# Designing a minibinder against a MarR family regulator

The target is a MarR family transcriptional regulator from Burkholderiales.

Target sequence: MVDAATAPAAASPPSWLDEGPDVPEPPQARARLGRLIGGVYRQWRRQVDQSVKDLGLTDATRAPLLALHAADGPLRQKELAHALLLETSSLVRVLDQLRGMGLLDWDSDPNDRRTKCIALTPRGRKTVARILTRSLEIERSILVDVTPEELVVLRSALEKISRRFDTL

Starting minibinder: MSKKEKFLKARFAVYAYQQGYFSFAGVTDYQIKELAKGTIKIAKEDGVEMTQEEAEKFVRSAISR

The two are predicted to dock like this:
């Protein structure tokens, strides 16, 4: 810990602020939002991840469940791997884990017995619903001290910032 | 649901999750437009061309579950 005890008395401006003619002062930093937004998002993501830890799930195990839920029906193993941007060998381990938890299962494809057709079980569908619900509960908890008026303004400002990137 | 549509919905769900969409309750029209832009890119990678309007319709269908 480099020496909180020797904190500088006051920061002097950098020497690059030499008095050159006609060089304008740097723009005043209005709000310094980048670090704040990043920090808020990282903590938000962490809270969501922790809220589903009691379900025994990680990012790696949640993603197949969400993909199968969205497909609303069985996916072949290769299709699921492709949707997840995974090698098939990586998916095998995750599928074995999720089957062991009772969240998905598979049957052979009637037209190709070597192919697994993977689908959520009823318990798996319930678990996806809980994942989705937990993220809303966490959002409400995170926003408890934010007034409705503040939330409207915040959303509007963030959308304006986001849209600005389309023109850069 | 066609095989291509079913697969694209699975790809979309993974994409949306990676973008921080852990739930779609309260998603705004602006967010639907942004998700549609990403969906167009994903679909193109799989040889499916979509207009912005088609992608927005797809996203609204995919998140209504």
């Amino acid at each position: 810990m480099v020496d909180a005890a020797t904190a500088p008395a006051a920061a002097s401006p950098p020497s690059w602020l030499d008095e050159g003619p006609d060089v304008p002062e740097p723009p005043q930093a209005r709000a310094r939002l980048g670090r704040l937004i990043g920090g808020v998002y990282r903590q938000w993501r962490r809270q969501v991840d922790q809220s589903v830890k009691d379900l025994g799930l990680t990012d790696a195990t949640r993603a197949p469940l969400l993909a199968l839920h969205a497909a609303d029906g069985p996916l072949r193993q290769k299709e699921l791997a492709h949707a997840l941007l995974l090698e098939t060998s990586s998916l095998v381990r995750v599928l074995d884990q999720l089957r062991g938890m009772g969240l998905l299962d598979w049957d052979s494809d009637p037209n190709d017995r070597r192919t697994k057709c993977i689908a959520l079980t009823p318990r798996g569908r319930k678990t996806v619903a809980r994942i989705l619900t937990r993220s809303l509960e966490i959002e409400r908890s995170i926003l408890v001290d934010v007034t409705p008026e503040e939330l409207v303004v915040l959303r509007s400002a963030l959308e304006k910032i986001s849209r600005r990137f389309d023109t850069l | 649901m066609s095989k291509k549509e079913k697969f694209l919905k699975a790809r979309f769900a993974v994409y949306a999750y990676q973008q921080g969409y852990f739930s779609f309750a309260g998603v705004t029209d602006y967010q639907i437009k942004e998700l549609a832009k990403g969906t167009i890119k994903i679909a193109k990678e799989d040889g499916v061309e979509m207009t912005q309007e088609e992608a927005e319709k797809f996203v609204r269908s995919a998140i209504s579950r």

Every structure and outcome here is a computed prediction, and none rests on a binding measurement.

## The first helix and the central loop

Problem 1. Phe22, in the binder's central loop, rests against target Arg45 and Val48. How does Phe22Trp compare with the incumbent, the best design so far, which for now is the starting sequence?

Solution. The edit is predicted to be neutral, so Phe22 stays. Tryptophan also reaches target Tyr41 and Trp44, and its backbone hydrogen-bonds to Ser135, but the wider contact brings no clear advantage.

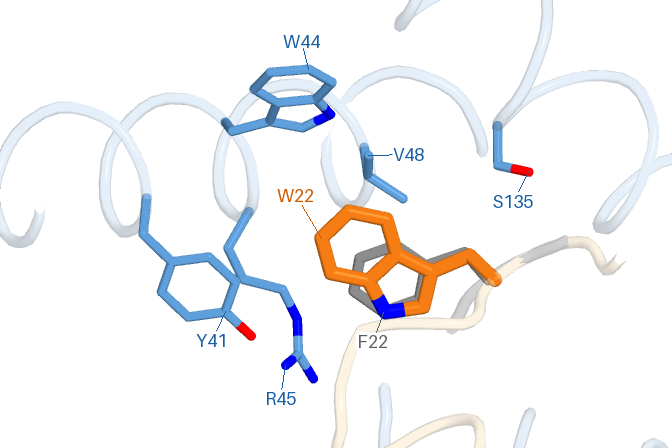
Phe22Trp beside target Tyr41, Trp44, Arg45, Val48 and Ser135, with the old side chain gray, the new one orange and target residues blue. Each close-up shows one of several predicted models, with close polar atoms joined by dashes; the text follows the consensus of the predictions, so the two can differ.

Problem 2. Ala13, in the binder's first helix, grazes target Leu66, Ala67 and Ala70. What does Ala13Phe do?

Solution. The mutant ranks far lower and has no reliably modelled binding position. The gap probably cannot hold a ring.

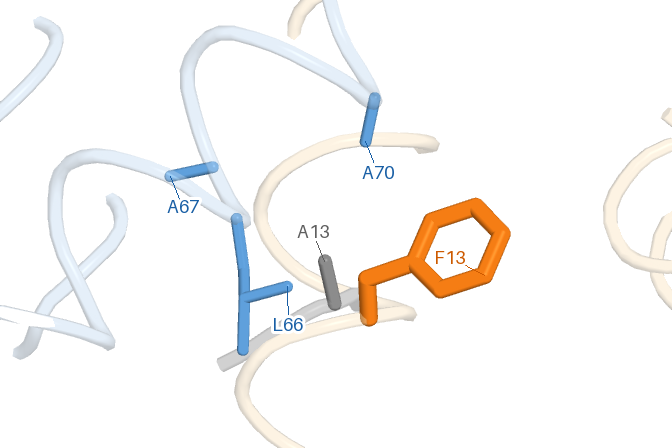
Ala13Phe with target Leu66, Ala67 and Ala70.

Problem 3. Binder loop residue Gly20 makes faint contact with target Tyr41. How does Gly20Met fare?

Solution. It underperforms badly in silico, and its placement is uncertain. The loop may need glycine's small size or backbone freedom.

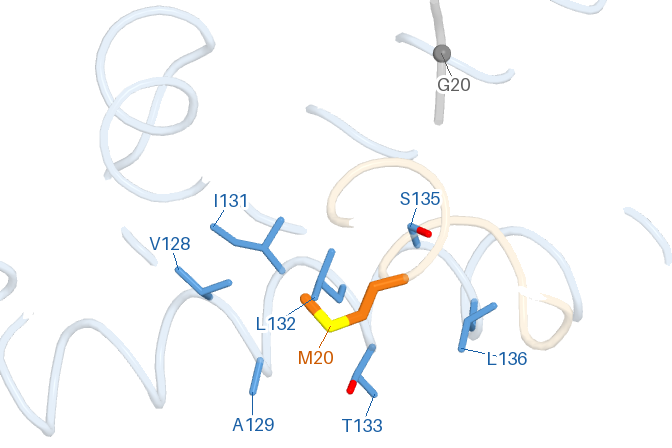
Gly20Met laid onto the incumbent's pose, near target Leu132, Ser135 and Leu136.

Problem 4. Ala13Leu puts a branched side chain where alanine skims target Leu66, Ala67 and Ala70. What follows?

Solution. This mutant is expected to be a much weaker binder. As with phenylalanine, no dependable complex emerges, suggesting that size is the obstacle.

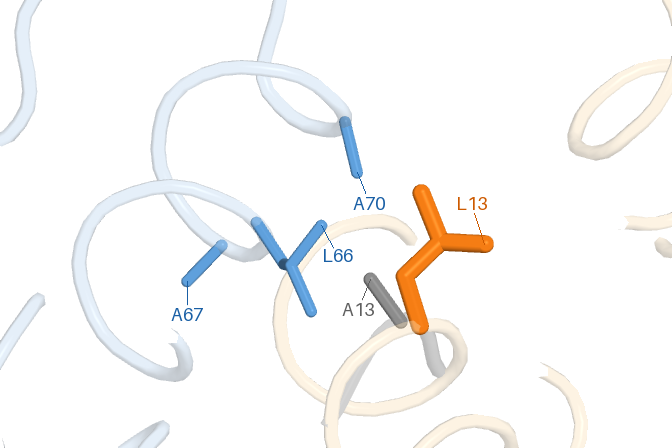
Ala13Leu laid onto the incumbent's pose, with target Leu66, Ala67 and Ala70.

Problem 5. Lys6, in the binder's first helix, lies along target Ala71, Gly73 and Leu75 and hydrogen-bonds to the Pro74 backbone. What is the effect of Lys6Glu?

Solution. The edit is predicted to diminish binding, and the mutant cannot be placed reliably. A likely reason is that glutamate is shorter and cannot donate a hydrogen bond to a backbone carbonyl.

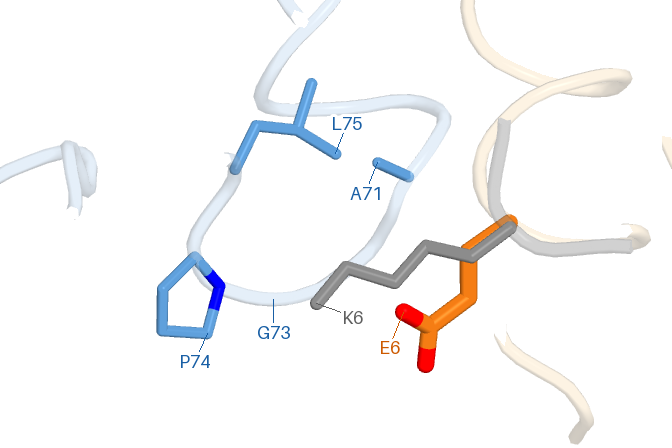
Lys6Glu with target Ala71, Gly73, Pro74 and Leu75.

Problem 6. One turn earlier, binder Lys3 forms a salt bridge with target Glu79 but sits near the target's positive Arg76. Where does Lys3His rank?

Solution. It ranks higher and becomes the incumbent. Histidine only brushes both residues, and binder Lys6 loses contact with target Gly73. Reduced repulsion may help, but the salt bridge goes too, so the contacts do not settle the cause.

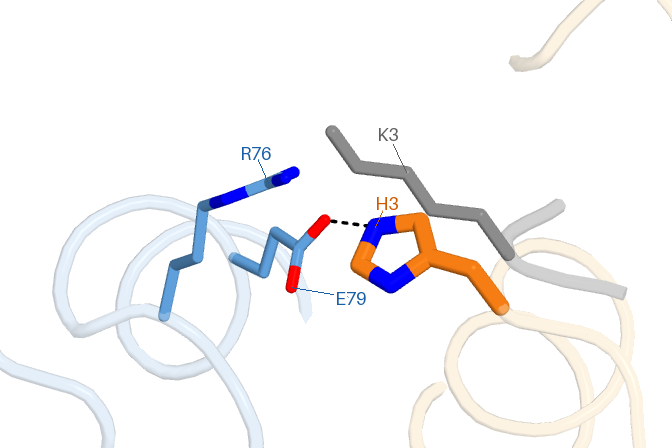
Lys3His with target Arg76 and Glu79.

## The two helices

Problem 7. Arg11, in the binder's first helix, hydrogen-bonds to target His82 and leans on Ala83. What happens with Arg11Met?

Solution. The edit is predicted to be strongly deleterious, leaving no trustworthy bound arrangement. Methionine is long and flexible too, so arginine's charged, hydrogen-bonding tip may be what matters.

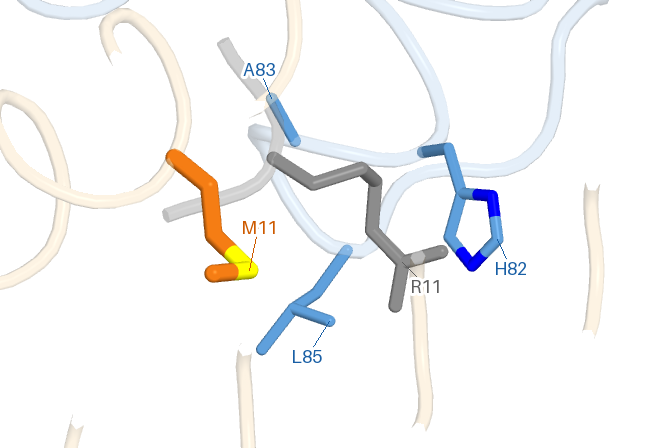
Arg11Met with target His82, Ala83 and Leu85.

Problem 8. Gln31, in the binder's second helix, has no consistent partner on the target. What does Gln31Glu change?

Solution. It is predicted to boost binding and is carried forward. Glu31 forms a salt bridge with target Arg155, probably adding attraction with almost no change in shape.

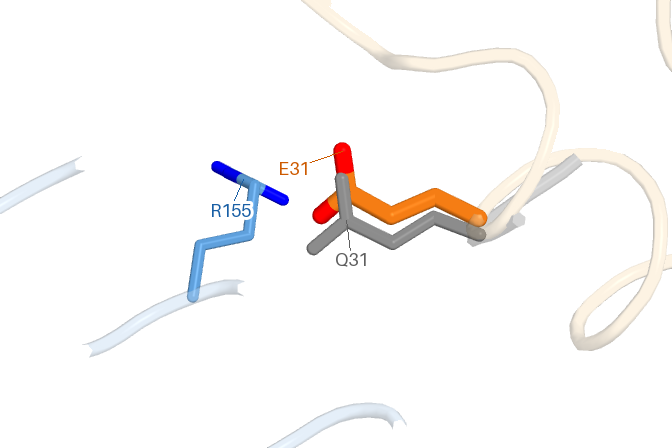
Gln31Glu with target Arg155.

Problem 9. In the binder's first helix, Arg11 contacts target His82 and Ala83, while Gln18 grazes target Tyr41. How do Arg11Val and Gln18Met fare together?

Solution. The pair underperforms in silico. Val11 reaches only Ala83, and Met18 remains marginal at Tyr41. Other contacts shift both ways: binder Ile42 gains target Leu85, for example, while binder Phe22 loses target Arg45. Removing arginine is a plausible cause, but neither edit is isolated.

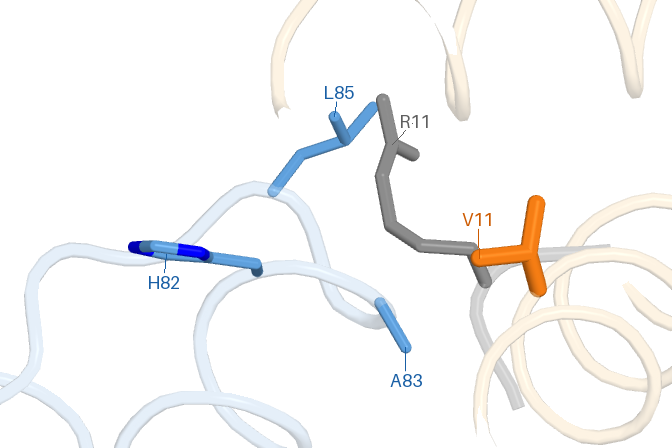
Arg11Val with target His82, Ala83 and Leu85.

Problem 10. Phe7, in the binder's first helix, lies against target Glu79 and His82. What comes of Phe7Ile?

Solution. The mutant is expected to be a stronger binder and takes over as incumbent. Ile7 keeps only the Glu79 contact. Binder Lys6 gains a hydrogen bond to the target's Pro74 backbone, while binder Tyr17 loses one to target Asp59. The smaller side chain may let this end of the helix settle better.

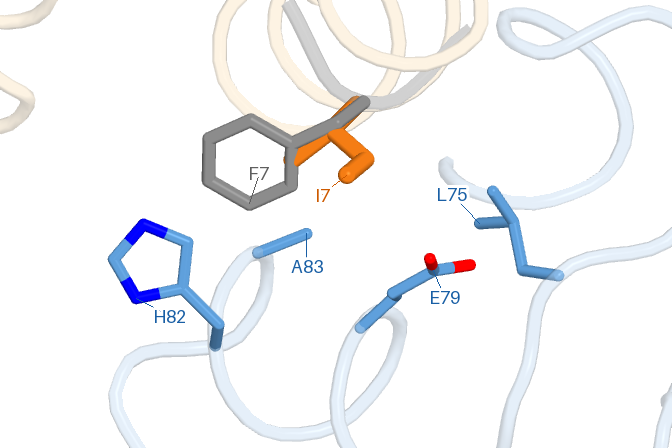
Phe7Ile with target Leu75, Glu79, His82 and Ala83.

Problem 11. Tyr17, in the binder's first helix, hydrogen-bonds to target Arg62 and rests on it and Leu66. Binder loop residue Ala25 touches target Leu136. What do Tyr17Thr and Ala25Leu do together?

Solution. They are predicted to diminish binding. Thr17 loses Arg62 and scarcely reaches Leu66, Leu25 still meets Leu136, and binder Lys6 lets go of target Gly73 and Pro74. Losing tyrosine's reach is a likely cost, though either edit could contribute.

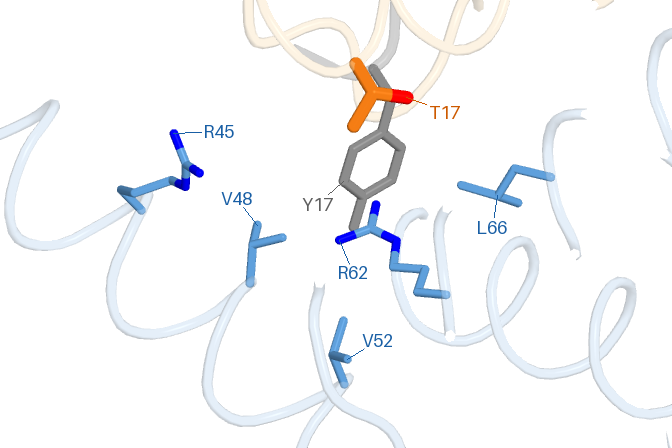
Tyr17Thr with nearby target residues, including Arg62 and Leu66.

Problem 12. In the incumbent, binder Arg11 touches target Ala83. How does Arg11Phe compare?

Solution. It ranks far lower. The ring contacts target His82 and Ala83, and binder Tyr30 gains contact with target Ser162, but binder Tyr17 no longer rests against target Arg62. Nonpolar contact apparently cannot replace what arginine supplies.

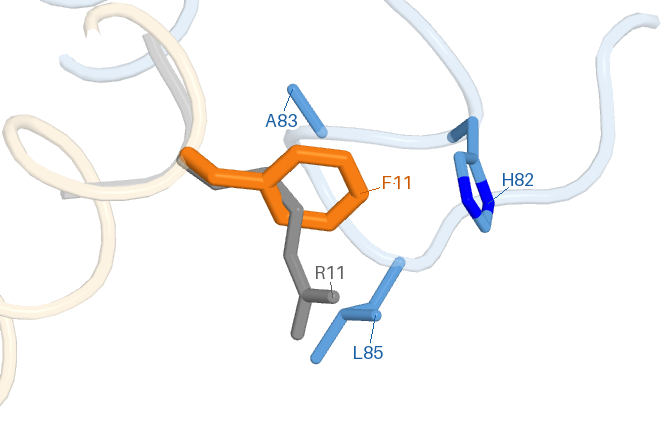
Arg11Phe with target His82, Ala83 and Leu85.

Problem 13. Tyr30, in the binder's second helix, lies against target Glu159 and Arg163 and hydrogen-bonds to Ser162. What happens when Tyr30Phe removes its hydroxyl?

Solution. The ranking is about the same, and Tyr30 stays. Phenylalanine contacts all three residues without the hydrogen bond, suggesting that the ring does most of the work.

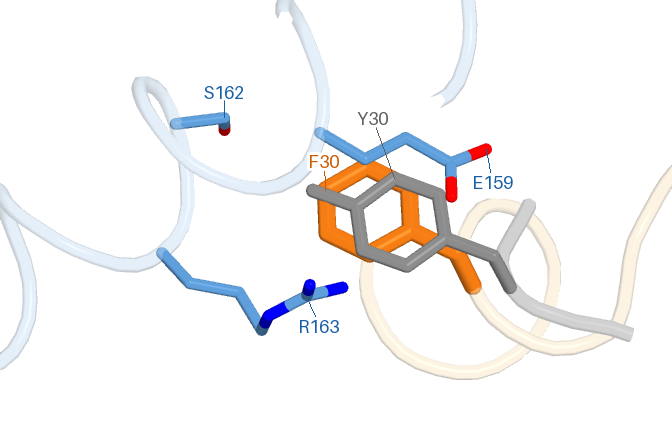
Tyr30Phe with target Glu159, Ser162 and Arg163.

Problem 14. Ala10, in the binder's first helix, sits against target Ala67. What is the effect of Ala10Leu?

Solution. A weaker binder is expected. Leucine trades Ala67 for target Ala70, Ala71, Leu75 and Ala83, and target Glu79 switches from binder His3 to binder Lys6. The added bulk probably disturbs how the helix sits.

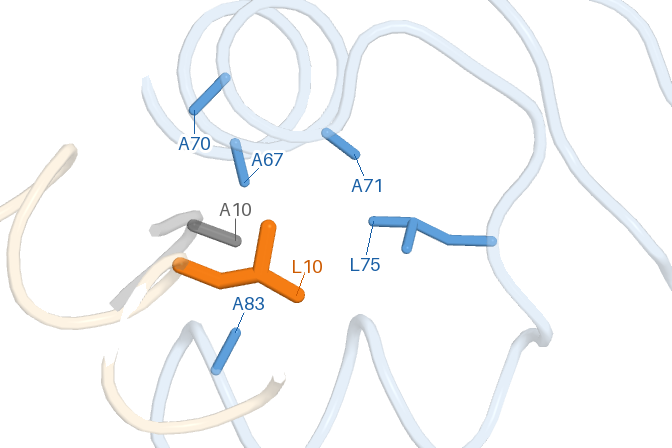
Ala10Leu with target Ala67, Ala70, Ala71, Leu75 and Ala83.

## The central loop and the polar contacts around it

Problem 15. Binder Gly20 has no side chain and, in the starting design, just brushes target Tyr41. How does Gly20Tyr fare?

Solution. It underperforms by a wide margin in silico. Tyr20 finds no lasting partner. Binder Tyr21 gains target Val48 and Ser135, binder Thr28 hydrogen-bonds to target Arg155, and binder Phe22 loses target Arg45. Together with the methionine result, this suggests that a large residue distorts the loop.

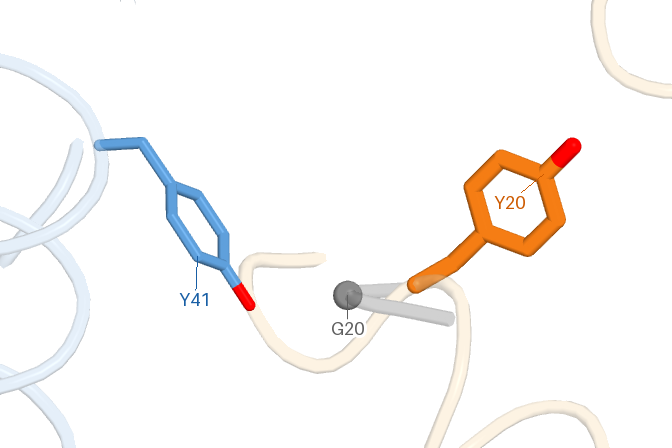
Gly20Tyr with target Tyr41.

Problem 16. Binder Phe22 contacts target Arg45 and Val48, and its backbone hydrogen-bonds to target Ser135. What does Phe22Tyr do?

Solution. The edit is predicted to be deleterious. Tyr22 lies against target Val48, Ser135 and Leu136, losing Arg45 and the hydrogen bond. Since the larger tryptophan is tolerated, the hydroxyl is a likelier cause than overall bulk.

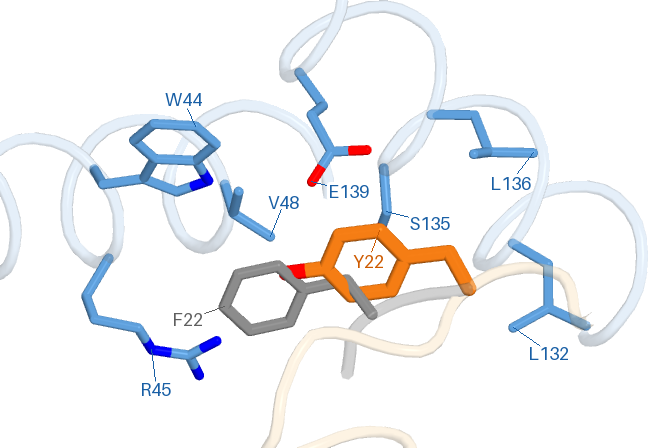
Phe22Tyr among target residues including Arg45, Val48, Ser135 and Leu136.

Problem 17. Arg11Tyr places a ring capable of hydrogen bonding where binder Arg11 meets target Ala83. Where does it rank?

Solution. It ranks far lower than the incumbent. Tyr11 touches target His82 and Ala83 and hydrogen-bonds to His82. Binder Lys6 loses target Gly73 and Pro74, while binder Tyr17 shifts its packing from target Arg62 to Asp59. Every replacement tried removes the positive charge at position 11, which may matter, although no target salt bridge explains why.

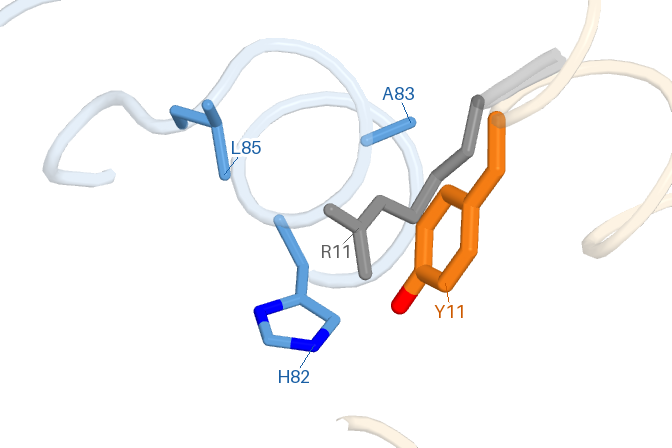
Arg11Tyr with target His82, Ala83 and Leu85.

Problem 18. Lys9, in the binder's first helix, touches target Ala70, and Lys37, in its second, forms a salt bridge with target Asp166. What follows from Lys9Asp with Lys37Tyr?

Solution. The pair is predicted to diminish binding sharply. Asp9 still touches Ala70, but Tyr37 has no stable contact. Among other shifts, binder Lys6 loses its bond to target Pro74, and binder Ala25 leaves target Leu136. The missing salt bridge and aspartate's poor fit in helices could each contribute.

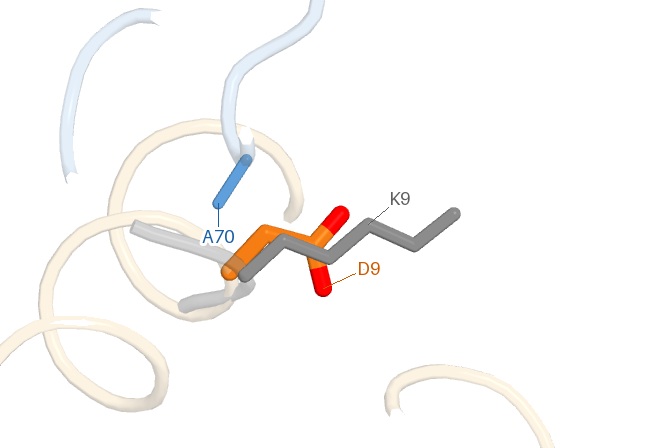
Lys9Asp with target Ala70.

Problem 19. Binder His3 now touches and hydrogen-bonds to target Glu79, and binder loop residue Ser23 contacts target Leu136. How do His3Arg and Ser23Asn fare together?

Solution. The mutant outperforms the incumbent in silico, and both edits are kept. Arg3 forms a salt bridge with Glu79 and hydrogen-bonds to the target's Pro74 backbone, despite lying near target Arg76. Asn23 retains Leu136 and adds a hydrogen bond to target Ser135. The new bonds may outweigh the repulsion, but neither edit can be credited alone.

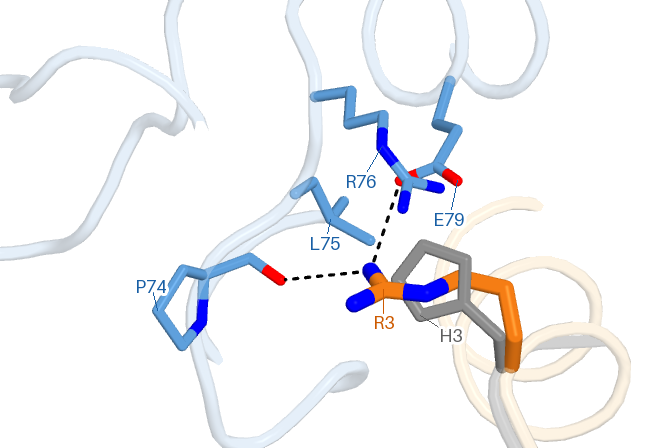
His3Arg with target Pro74, Leu75, Arg76 and Glu79.

## The whole interface

The best design overall differs from the start by Lys3Arg, Phe7Ile, Ser23Asn and Gln31Glu. It ranks far higher than the start, and its interface is modelled with confidence.

Final sequence: MSRKEKILKARFAVYAYQQGYFNFAGVTDYEIKELAKGTIKIAKEDGVEMTQEEAEKFVRSAISR

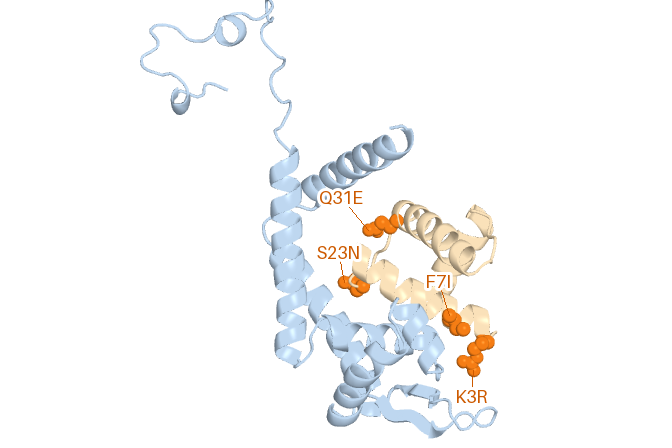
The final complex, with the target pale blue, the binder pale orange and side chains that differ from the start as orange spheres.

Along the binder's first helix, the predictions favor long hydrogen-bond donors facing the target's Pro74 backbone: Lys6, and Arg3 as tested alongside Asn23. They also favor isoleucine at position 7 against target Glu79, arginine at 11 beside target His82 and Ala83, and probably tyrosine at 17 reaching target Arg62 and Leu66.

In the binder's loop, they favor phenylalanine or tryptophan at 22 against target Arg45 and Val48, with polar Asn23 beside target Ser135. In the second helix, they favor an aromatic ring at 30, a negative charge at 31 opposite target Arg155, and probably a positive charge at 37 opposite target Asp166.

The predictions argue against adding bulk at binder Ala10, Ala13 or Gly20, reversing the charge of Lys6, replacing Arg11 with a hydrophobic or aromatic residue, and putting tyrosine at 22. In these models, well-placed polar partners and small residues at close approaches serve this target better than extra hydrophobic bulk.